# Shaping a nanobody against a CsgD-family regulator

A phenylalanine sits in the middle of a mostly helical patch on our target, a cyanobacterial DNA-binding transcriptional regulator of the CsgD family (the sequence may cover just one domain). The binder is a 126-residue nanobody. All structures and outcomes here are model predictions, and experiments could show something different.

Target: MRLLDLEGFEVPCLLVTIENQYESVKNVALTEVKKFDLTRREAEIWFLYRSNYSYKEIATKLYITINTVKKHMKNIHTKRQAKMSYD

Starting nanobody: QVQLVESGGGLVQAGGSLRLSCAASGNTDGLSIMGWYRQTPGSQRELVATILRFFKIPAGNTNYVDSVKGRFTISGDNAKNTVYLQMSSLKPEDTAVYYCNLIQVDIYDGEEYNYWGQGTQVTVSS

This is the structural model for those sequences.
């Protein structure tokens, strides 16, 4: 795995802890992309939504309309429900 | 592509304060770690402070090297794509070039990217 550019330092417990938080969030996000078969755009929107960004904030950050965010979110929820219904 | 631009360095008296800024351009949305490193001539680059970025996380998502704890504070303004290092109670040994670093991951494919700024000089006089 490519890690932070901390090579050459002794890694104290505090640095390992923040790196573990980074890795944990990364792994959850990548797992959800694969589990729900998200497109690249859906993955971007889903991660921001999970990160507590509003639809308006997501639209601003991705340079799209709020209606486009809503459309993608509907598709994401449909994919999530399809996978969760038979698991 | 992300570009990082540091500012706020300069000359300051011991005991004084400075605030460094690192403005990121390009798409930095998503999961990343940003940090400040410093380097003096003839020494290895030293981690100063790091902050985990992916939304408005409560306190506890930052880390500091022991020599700056209680004196330096890393913070972020996600709306401005900017990270700050508030430096207080500065000492001559804090004199260094300070570099901003960002490591981010593409949430879709897991590729990681490592970016560095150009550095900003901080000089603390006796």
């Amino acid at each position: 795995m490519r890690l932070l550019d901390l090579e050459g330092f002794e890694v104290p417990c505090l640095l390992v802890t923040i790196e573990n938080q980074y890795e944990s969030v990364k792994n959850v996000a990548l797992t959800e992309v694969k589990k729900f078969d998200l497109t690249r755009r859906e993955a971007e929107i889903w991660f921001l939504y999970r990160s507590n960004y509003s639809y308006k904030e997501i639209a601003t950050k991705l340079y799209i309309t709020i209606n486009t965010v809503k459309k993608h979110m509907k598709n994401i929820h449909t994919k999530r429900q399809a996978k969760m219904s038979y698991d | 592509q992300v570009q990082l631009v540091e500012s706020g360095g300069g000359l300051v008296q011991a005991g004084g304060s400075l605030r460094l800024s690192c403005a990121a351009s390009g798409n930095t949305d998503g999961l990343s770690i940003m940090g400040w490193y410093r380097q003096t001539p003839g020494s290895q680059r030293e981690l100063v402070a790091t902050i985990l970025r992916f939304f408005k996380i409560p306190a506890g998502n930052t880390n500091y090297v022991d020599s700056v704890k209680g004196r330096f504070t890393i913070s972020g303004d996600n709306a401005k794509n900017t990270v700050y290092l508030q430096m207080s109670s500065l000492k001559p040994e804090d004199t260094a070039v300070y570099y901003c670093n960002l490591i981010q991951v593409d949430i879709y494919d897991g590729e990681e990217y490592n970016y560095w700024g150009q550095g900003t000089q901080v000089t603390v006089s006796s």

Numbering runs sequentially along each chain, with no antibody scheme applied. That phenylalanine is the target's Phe47, and all three nanobody binding loops reach it: Leu31 from CDR1, Phe54 from CDR2 and Ile107 from CDR3. The target's Tyr22 and Val25 extend the hydrophobic surface, while its Lys26, Arg40 and Lys61 form salt bridges.

Each design makes substitutions in the template, meaning the best nanobody so far, and is compared with it.

## Design 1: Positions 111 and 114

The modeled complex suggests that Glu111 to Trp and Asn114 to His, versus the starting template, loosen binding. Neither CDR3 position touches the target steadily before or after, so the contacts do not explain the loss. The template stays.

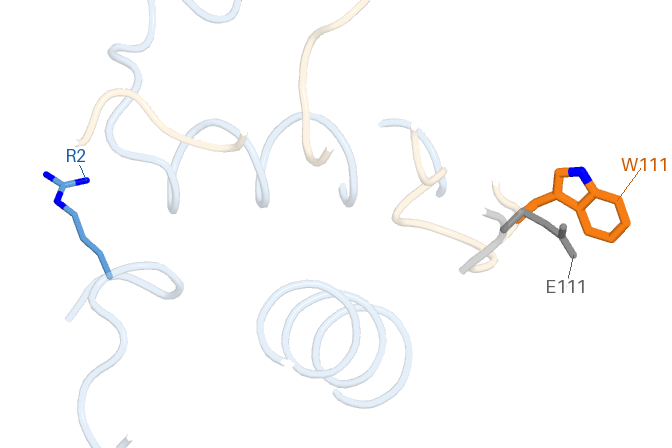
Glu111 to Trp with the target's Arg2, showing the old side chain in gray, the new one in orange and the target in blue. Throughout, dashed lines are the polar contacts of just the one model drawn; the text follows the consensus of the predictions, so the two can differ.

## Design 2: Positions 31, 51 and 108

Introducing Leu31 to Thr, Ile51 to Val and Tyr108 to Asp is predicted to lower binding sharply, leaving no reliable pose. In the template, Leu31 nestles among the target's Tyr22, Val25, Lys26 and Phe47, Tyr108 covers Val33, Thr39, Arg40 and Ala43, and Ile51 only grazes Ile18. Small polar replacements probably strip two hydrophobic contacts at once. None is kept.

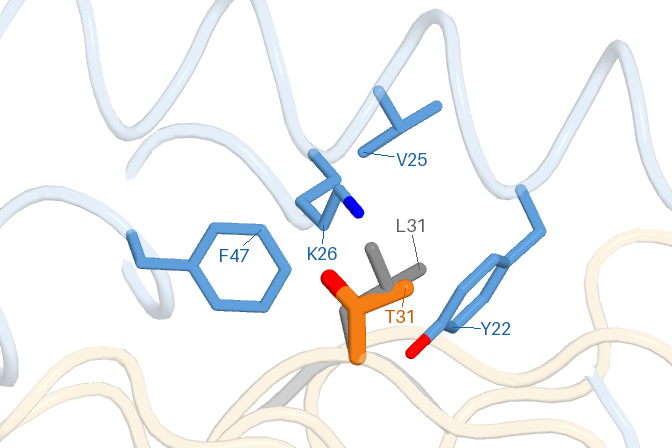
Leu31 to Thr, laid onto the template's pose, with the target's Tyr22, Val25, Lys26 and Phe47.

## Design 3: Positions 29 and 54

Relative to the template, Asp29 to Ala and Phe54 to Tyr make the predicted interaction stronger. Ala29 gives up a CDR1 salt bridge to the target's Lys61, while Tyr54 keeps an aromatic ring against Val25 and Phe47. Nearby, the nanobody's Lys56 gains packing on Glu57 and a backbone-to-backbone hydrogen bond with Ser51. A better-seated CDR2 may outweigh the lost bridge, though neither substitution can be credited alone. This becomes the template.

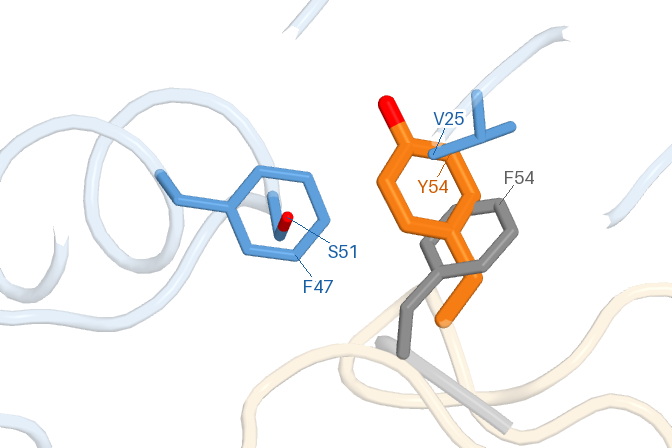
Phe54 to Tyr with the target's Val25, Phe47 and Ser51.

## Design 4: Positions 31, 103 and 108

When Leu31 to Met, Ile103 to Tyr and Tyr108 to Lys are introduced, the modeled complex is far weaker, with no convincing placement. Methionine is more flexible than the leucine it replaces, and tyrosine adds bulk where Ile103 just brushed the target's Tyr22. Lysine would put a positive charge beside Arg40, where a ring used to lie. Any of these could contribute, and the template stands.

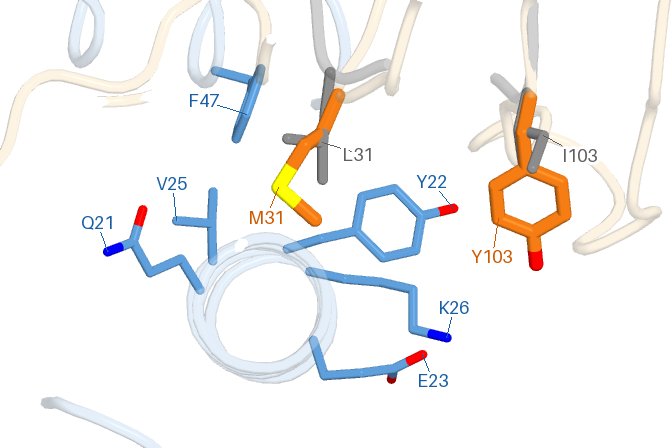
Leu31 to Met and Ile103 to Tyr, laid onto the template's pose, with target residues including Tyr22, Val25 and Phe47.

## Design 5: Positions 31, 54 and 56

The model suggests that Leu31 to Ile, Tyr54 to Phe and Lys56 to Gly greatly loosen binding. The pose shifts, and both Ile31 and Phe54 lose the target's Phe47 while keeping Val25. Gly56 lacks the lysine's salt bridge to Glu57 and its hydrogen bond to Ser51. Phenylalanine reached Phe47 in the starting design, so the other two substitutions look the likelier causes. All three are dropped.

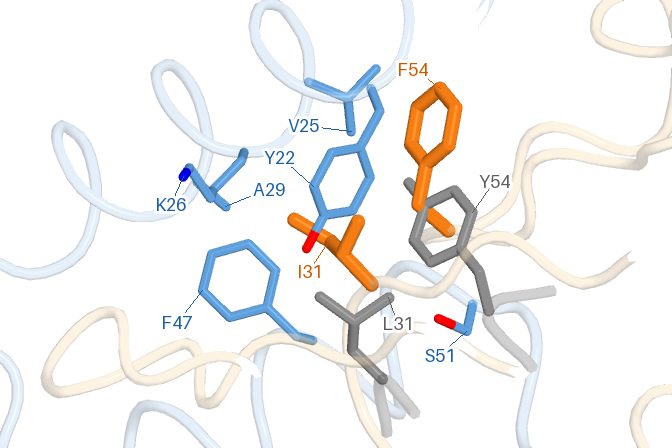
Leu31 to Ile and Tyr54 to Phe with target residues including Val25, Ala29 and Phe47.

## Design 6: Positions 52 and 109

Introducing Leu52 to Ile and Asp109 to Glu is expected to lower binding steeply. In CDR2, Leu52 spans the target's Ile18, Gln21 and Tyr22, but Ile52 holds only Gln21. The nanobody shifts, and its Phe55 and Lys56 lose their hold on Ser51. Since Glu109 preserves the salt bridge to Arg40, the isoleucine's different shape is the stronger suspect. We keep the template.

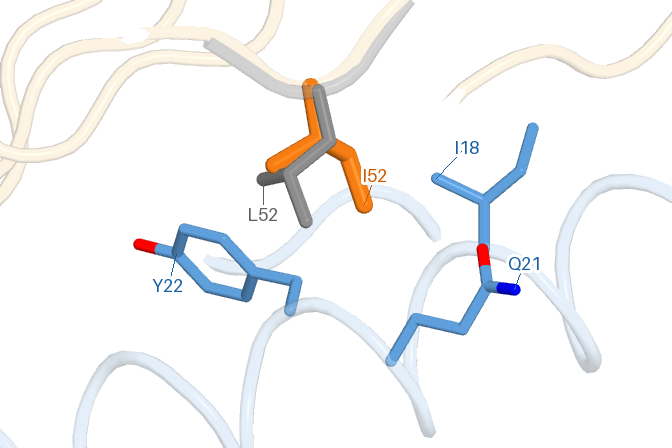
Leu52 to Ile, with the old binder laid onto the new pose, beside the target's Ile18, Gln21 and Tyr22.

## Design 7: Positions 52, 105 and 110

Against the template, Leu52 to Arg, Val105 to Tyr and Gly110 to Ser make the computed interaction much weaker, and no dependable pose emerges. Arginine would bring charge to the largely nonpolar spot by the target's Ile18. Tyrosine may crowd Tyr22 and Lys26, where Val105 packed, and serine may restrict CDR3 near Leu30. The template is unchanged.

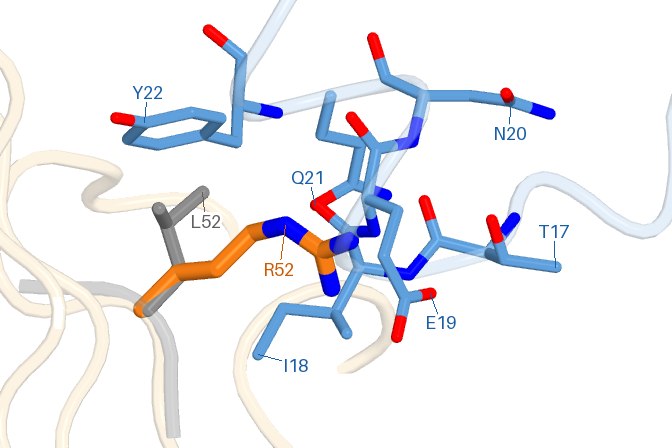
Leu52 to Arg, laid onto the template's pose, with target residues Thr17 through Tyr22.

## Design 8: Positions 28, 56 and 109

With Thr28 to Ile, Lys56 to Thr and Asp109 to Arg, the predicted complex is far weaker. Position 28 has no lasting contact either way. Thr56 rests on the target's Ser51 and Asn52, without the backbone hydrogen bond or the Glu57 salt bridge. Arg109 turns attraction to Arg40 into a meeting of like charges. Both charge changes plausibly hurt, and nothing carries forward.

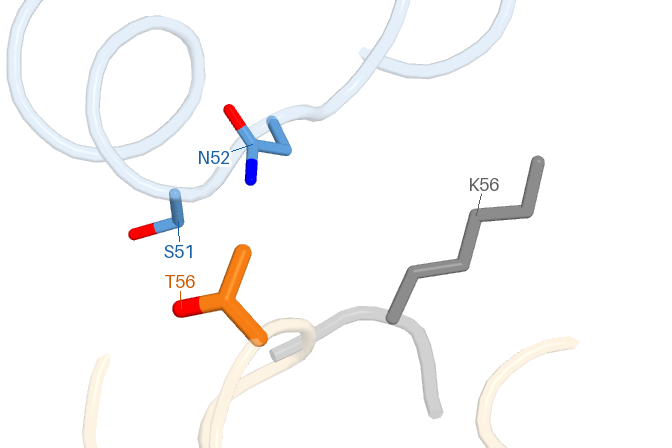
Lys56 to Thr, with the old binder laid onto the new pose, beside the target's Ser51 and Asn52.

## Design 9: Positions 51, 107 and 109

Modeling suggests that Ile51 to Leu, Ile107 to Thr and Asp109 to Glu loosen binding drastically, with no trustworthy pose. Position 51 is peripheral, and glutamate keeps its charge. Ile107, however, lies against the target's Ala29, Ala43 and Phe47, so a smaller side chain bearing a hydroxyl is the most plausible problem. The template remains.

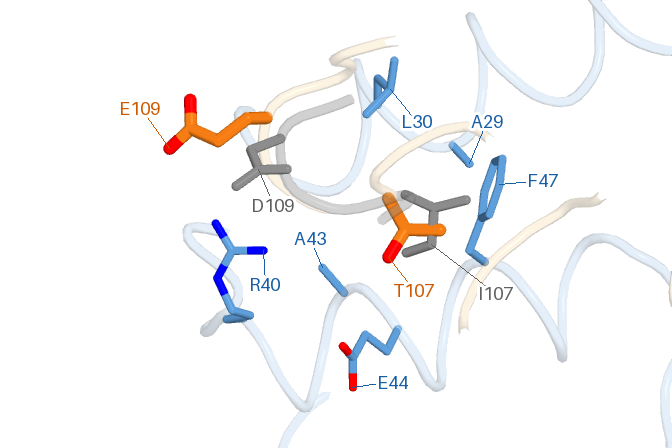
Ile107 to Thr and Asp109 to Glu with target residues including Ala29, Arg40, Ala43 and Phe47.

## Design 10: Positions 28, 31 and 109

Introducing Thr28 to Lys, Leu31 to Phe and Asp109 to Val is predicted to lower binding substantially. The pose moves, leaving Phe31 on the target's Tyr22 and Val25 but off Lys26 and Phe47, and the nanobody's Tyr54 loses Val25 and Phe47. Lys28 ends up near the like-charged Arg40, which Val109 only skims. The ring may fit poorly in leucine's place. These substitutions are discarded.

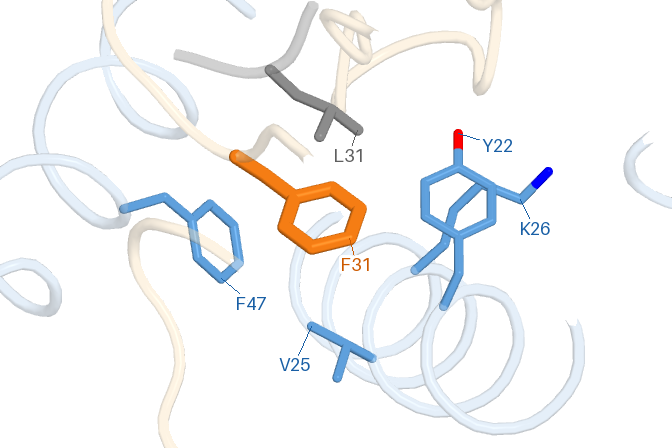
Leu31 to Phe with the target's Tyr22, Val25, Lys26 and Phe47.

## Design 11: Positions 26, 28 and 30

Relative to the template, Gly26 to Ser, Thr28 to Asn and Gly30 to Phe make the modeled interaction weaker. The first two CDR1 positions make glancing contacts at most. Phe30 packs on the target's Val25, Ala29, Phe47 and Leu48, far beyond glycine's reach, but the nanobody's Leu31 and Tyr54 both lose Phe47. The new ring seems to displace its neighbors, and the template stays.

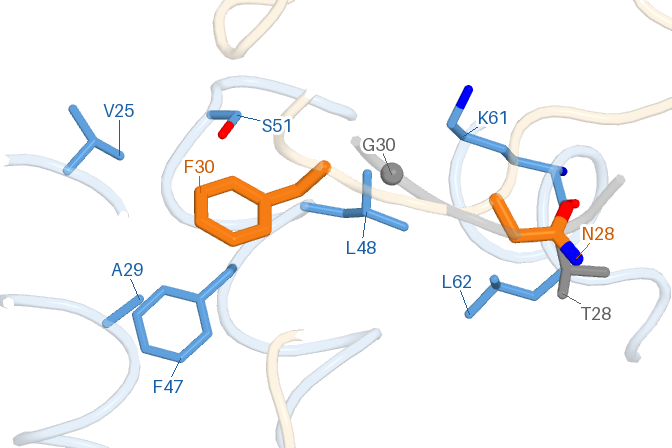
Gly30 to Phe and Thr28 to Asn with target residues including Val25, Phe47, Leu48 and Lys61.

## Design 12: Positions 30, 108 and 109

When Gly30 to Pro, Tyr108 to Trp and Asp109 to Tyr are introduced, the computed complex is much weaker. Pro30 gains packing on the target's Phe47, Leu48 and Ser51, while the nanobody's Lys56 loses its Ser51 hydrogen bond. Trp108 keeps most of tyrosine's contacts but misses Ala43, and Tyr109 hardly meets Arg40. Extra bulk may be unseating the loops. None is retained.

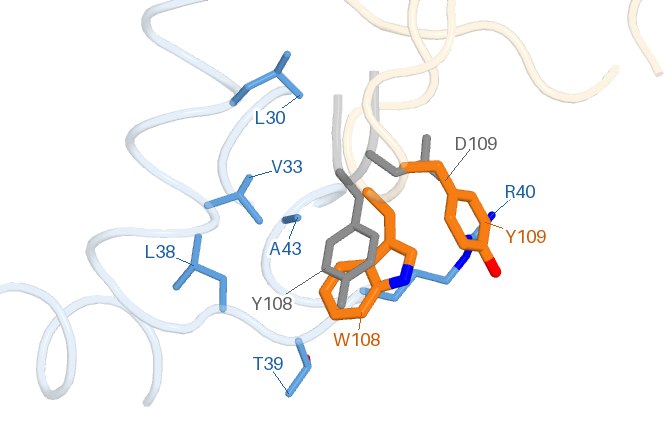
Tyr108 to Trp and Asp109 to Tyr with target residues including Val33, Thr39, Arg40 and Ala43.

## Design 13: Positions 50, 105 and 109

The modeled complex suggests that Thr50 to Asn, Val105 to Leu and Asp109 to Ser tighten binding. Asn50 brushes the target's Glu19 as well as Ile18, Leu105 keeps Lys26 but leaves Tyr22, and Ser109 gives up the Arg40 salt bridge. These contacts offer no clear reason for the gain, though the nanobody's Asp106 still pairs with Arg40 and may suffice. This is the new template.

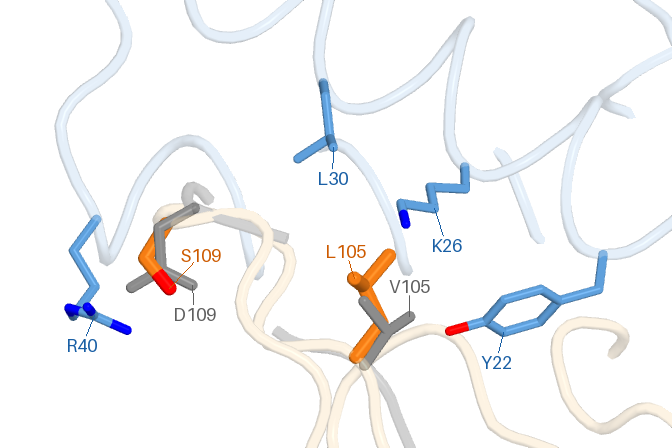
Val105 to Leu and Asp109 to Ser with the target's Tyr22, Lys26, Leu30 and Arg40.

## Design 14: Positions 30, 52 and 110

Introducing Gly30 to Ile, Leu52 to Val and Gly110 to Val is expected to lower binding sharply. Ile30 gains the target's Glu44, Phe47 and Leu48, and Val110 gains Leu30. But the shorter Val52 has no stable contact, Tyr54 leaves Phe47, and Lys56 loses its Ser51 hydrogen bond. The added packing apparently cannot make up for a loosened CDR2, so the template holds.

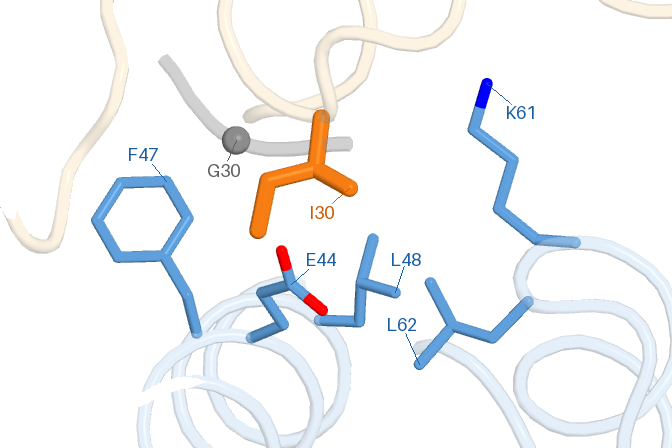
Gly30 to Ile with target residues including Glu44, Phe47 and Leu48.

## Design 15: Positions 50, 54 and 105

Compared with the template, Asn50 to Tyr, Tyr54 to Glu and Leu105 to Ile make the predicted interaction far weaker. Glu54 still touches the target's Phe47 but loses Val25 and a backbone hydrogen bond to Ser51. Ile105 regains Tyr22. In the shifted pose, Tyr50 packs on Ile18 while Leu52 leaves it. A carboxylate likely suits the hydrophobic center poorly, and Tyr50 may compete with Leu52. We keep the template.

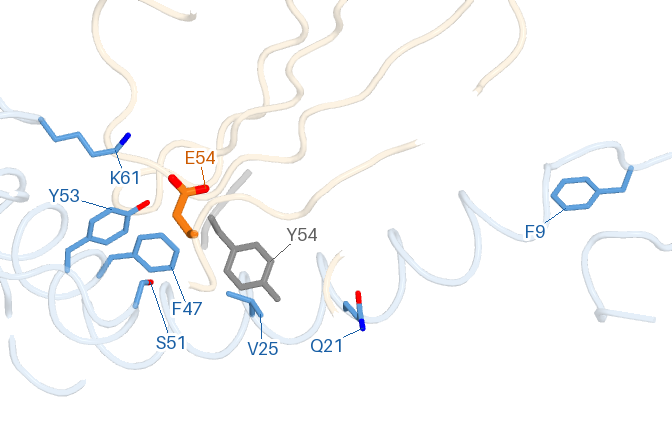
Tyr54 to Glu with target residues including Val25, Phe47 and Ser51.

## Design 16: Positions 27 and 30

With Asn27 to Phe and Gly30 to Ala, the modeled complex is weaker. Phe27 only grazes the target's Lys61 and Leu62. Ala30 packs on Phe47 and Leu48, yet the nanobody's Lys56 again loses its Ser51 hydrogen bond. Even a methyl group here may nudge CDR2, or CDR1 may need glycine's flexibility. Neither substitution is kept.

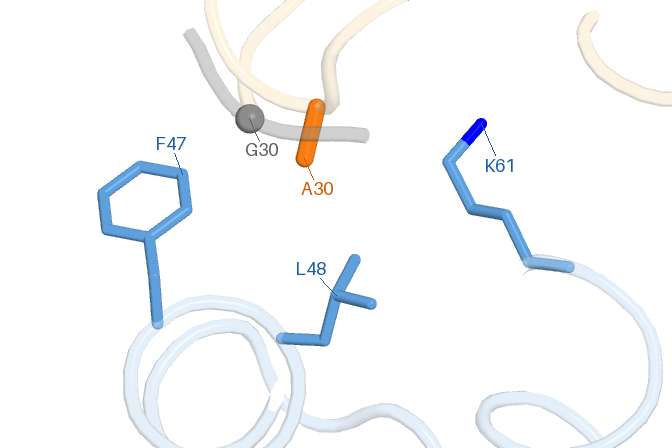
Gly30 to Ala with the target's Phe47, Leu48 and Lys61.

## Design 17: Positions 30 and 52

The model suggests that Gly30 to Pro and Leu52 to Met loosen binding. Met52 preserves leucine's contacts with the target's Ile18, Gln21 and Tyr22. Pro30 adds packing on Glu44, Phe47 and Leu48, while the nanobody's Lys56 loses its Ser51 hydrogen bond and Glu57 packing. That familiar trade points toward position 30, and the template stays.

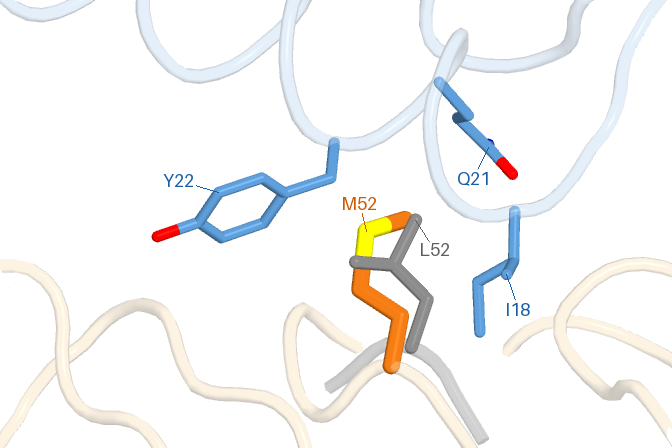
Leu52 to Met with the target's Ile18, Gln21 and Tyr22.

## What this target wants

Design 13 is the best overall, with a confidently modeled interface and far better predicted binding than the start. It carries Asp29 to Ala, Thr50 to Asn, Phe54 to Tyr, Val105 to Leu and Asp109 to Ser.

Final nanobody: QVQLVESGGGLVQAGGSLRLSCAASGNTAGLSIMGWYRQTPGSQRELVANILRYFKIPAGNTNYVDSVKGRFTISGDNAKNTVYLQMSSLKPEDTAVYYCNLIQLDIYSGEEYNYWGQGTQVTVSS

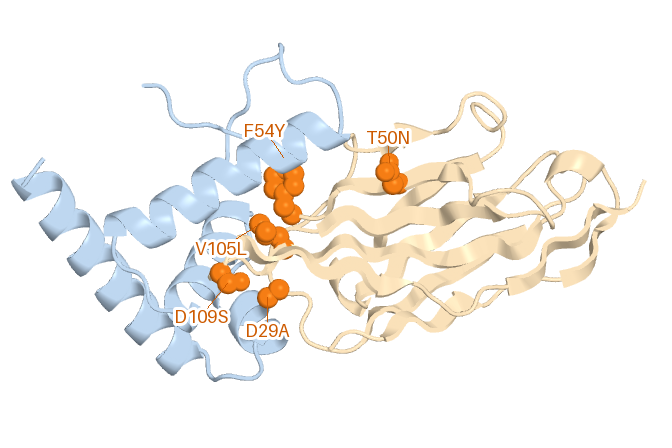
The final complex, with the target in pale blue, the nanobody in pale orange and side chains that differ from the start as orange spheres.

Substitutions always came in groups, so preferences at single positions are inferences. The predictions favor a closely fitted hydrophobic center: the nanobody's Leu31, an aromatic ring at 54 and Ile107 around the target's Phe47. On either side, they favor Leu52 against Ile18, Gln21 and Tyr22, and Tyr108 across Val33, Thr39, Arg40 and Ala43.

At the rim, the favored design pairs its Lys56 with the target's Glu57, Asp106 with Arg40, and Glu112 with Lys26 and Tyr22. The backbones of residues 54 and 56 hydrogen-bond to Ser51. The starting salt bridges from positions 29 and 109 appear dispensable.

The predictions argue against polar or charged side chains in the hydrophobic center, positive charge near the target's Arg40, and reshaping Leu31 or Leu52. They also favor keeping Gly30: every larger residue tried there gains local packing, but always in a design that loses contacts elsewhere and is predicted to bind less well.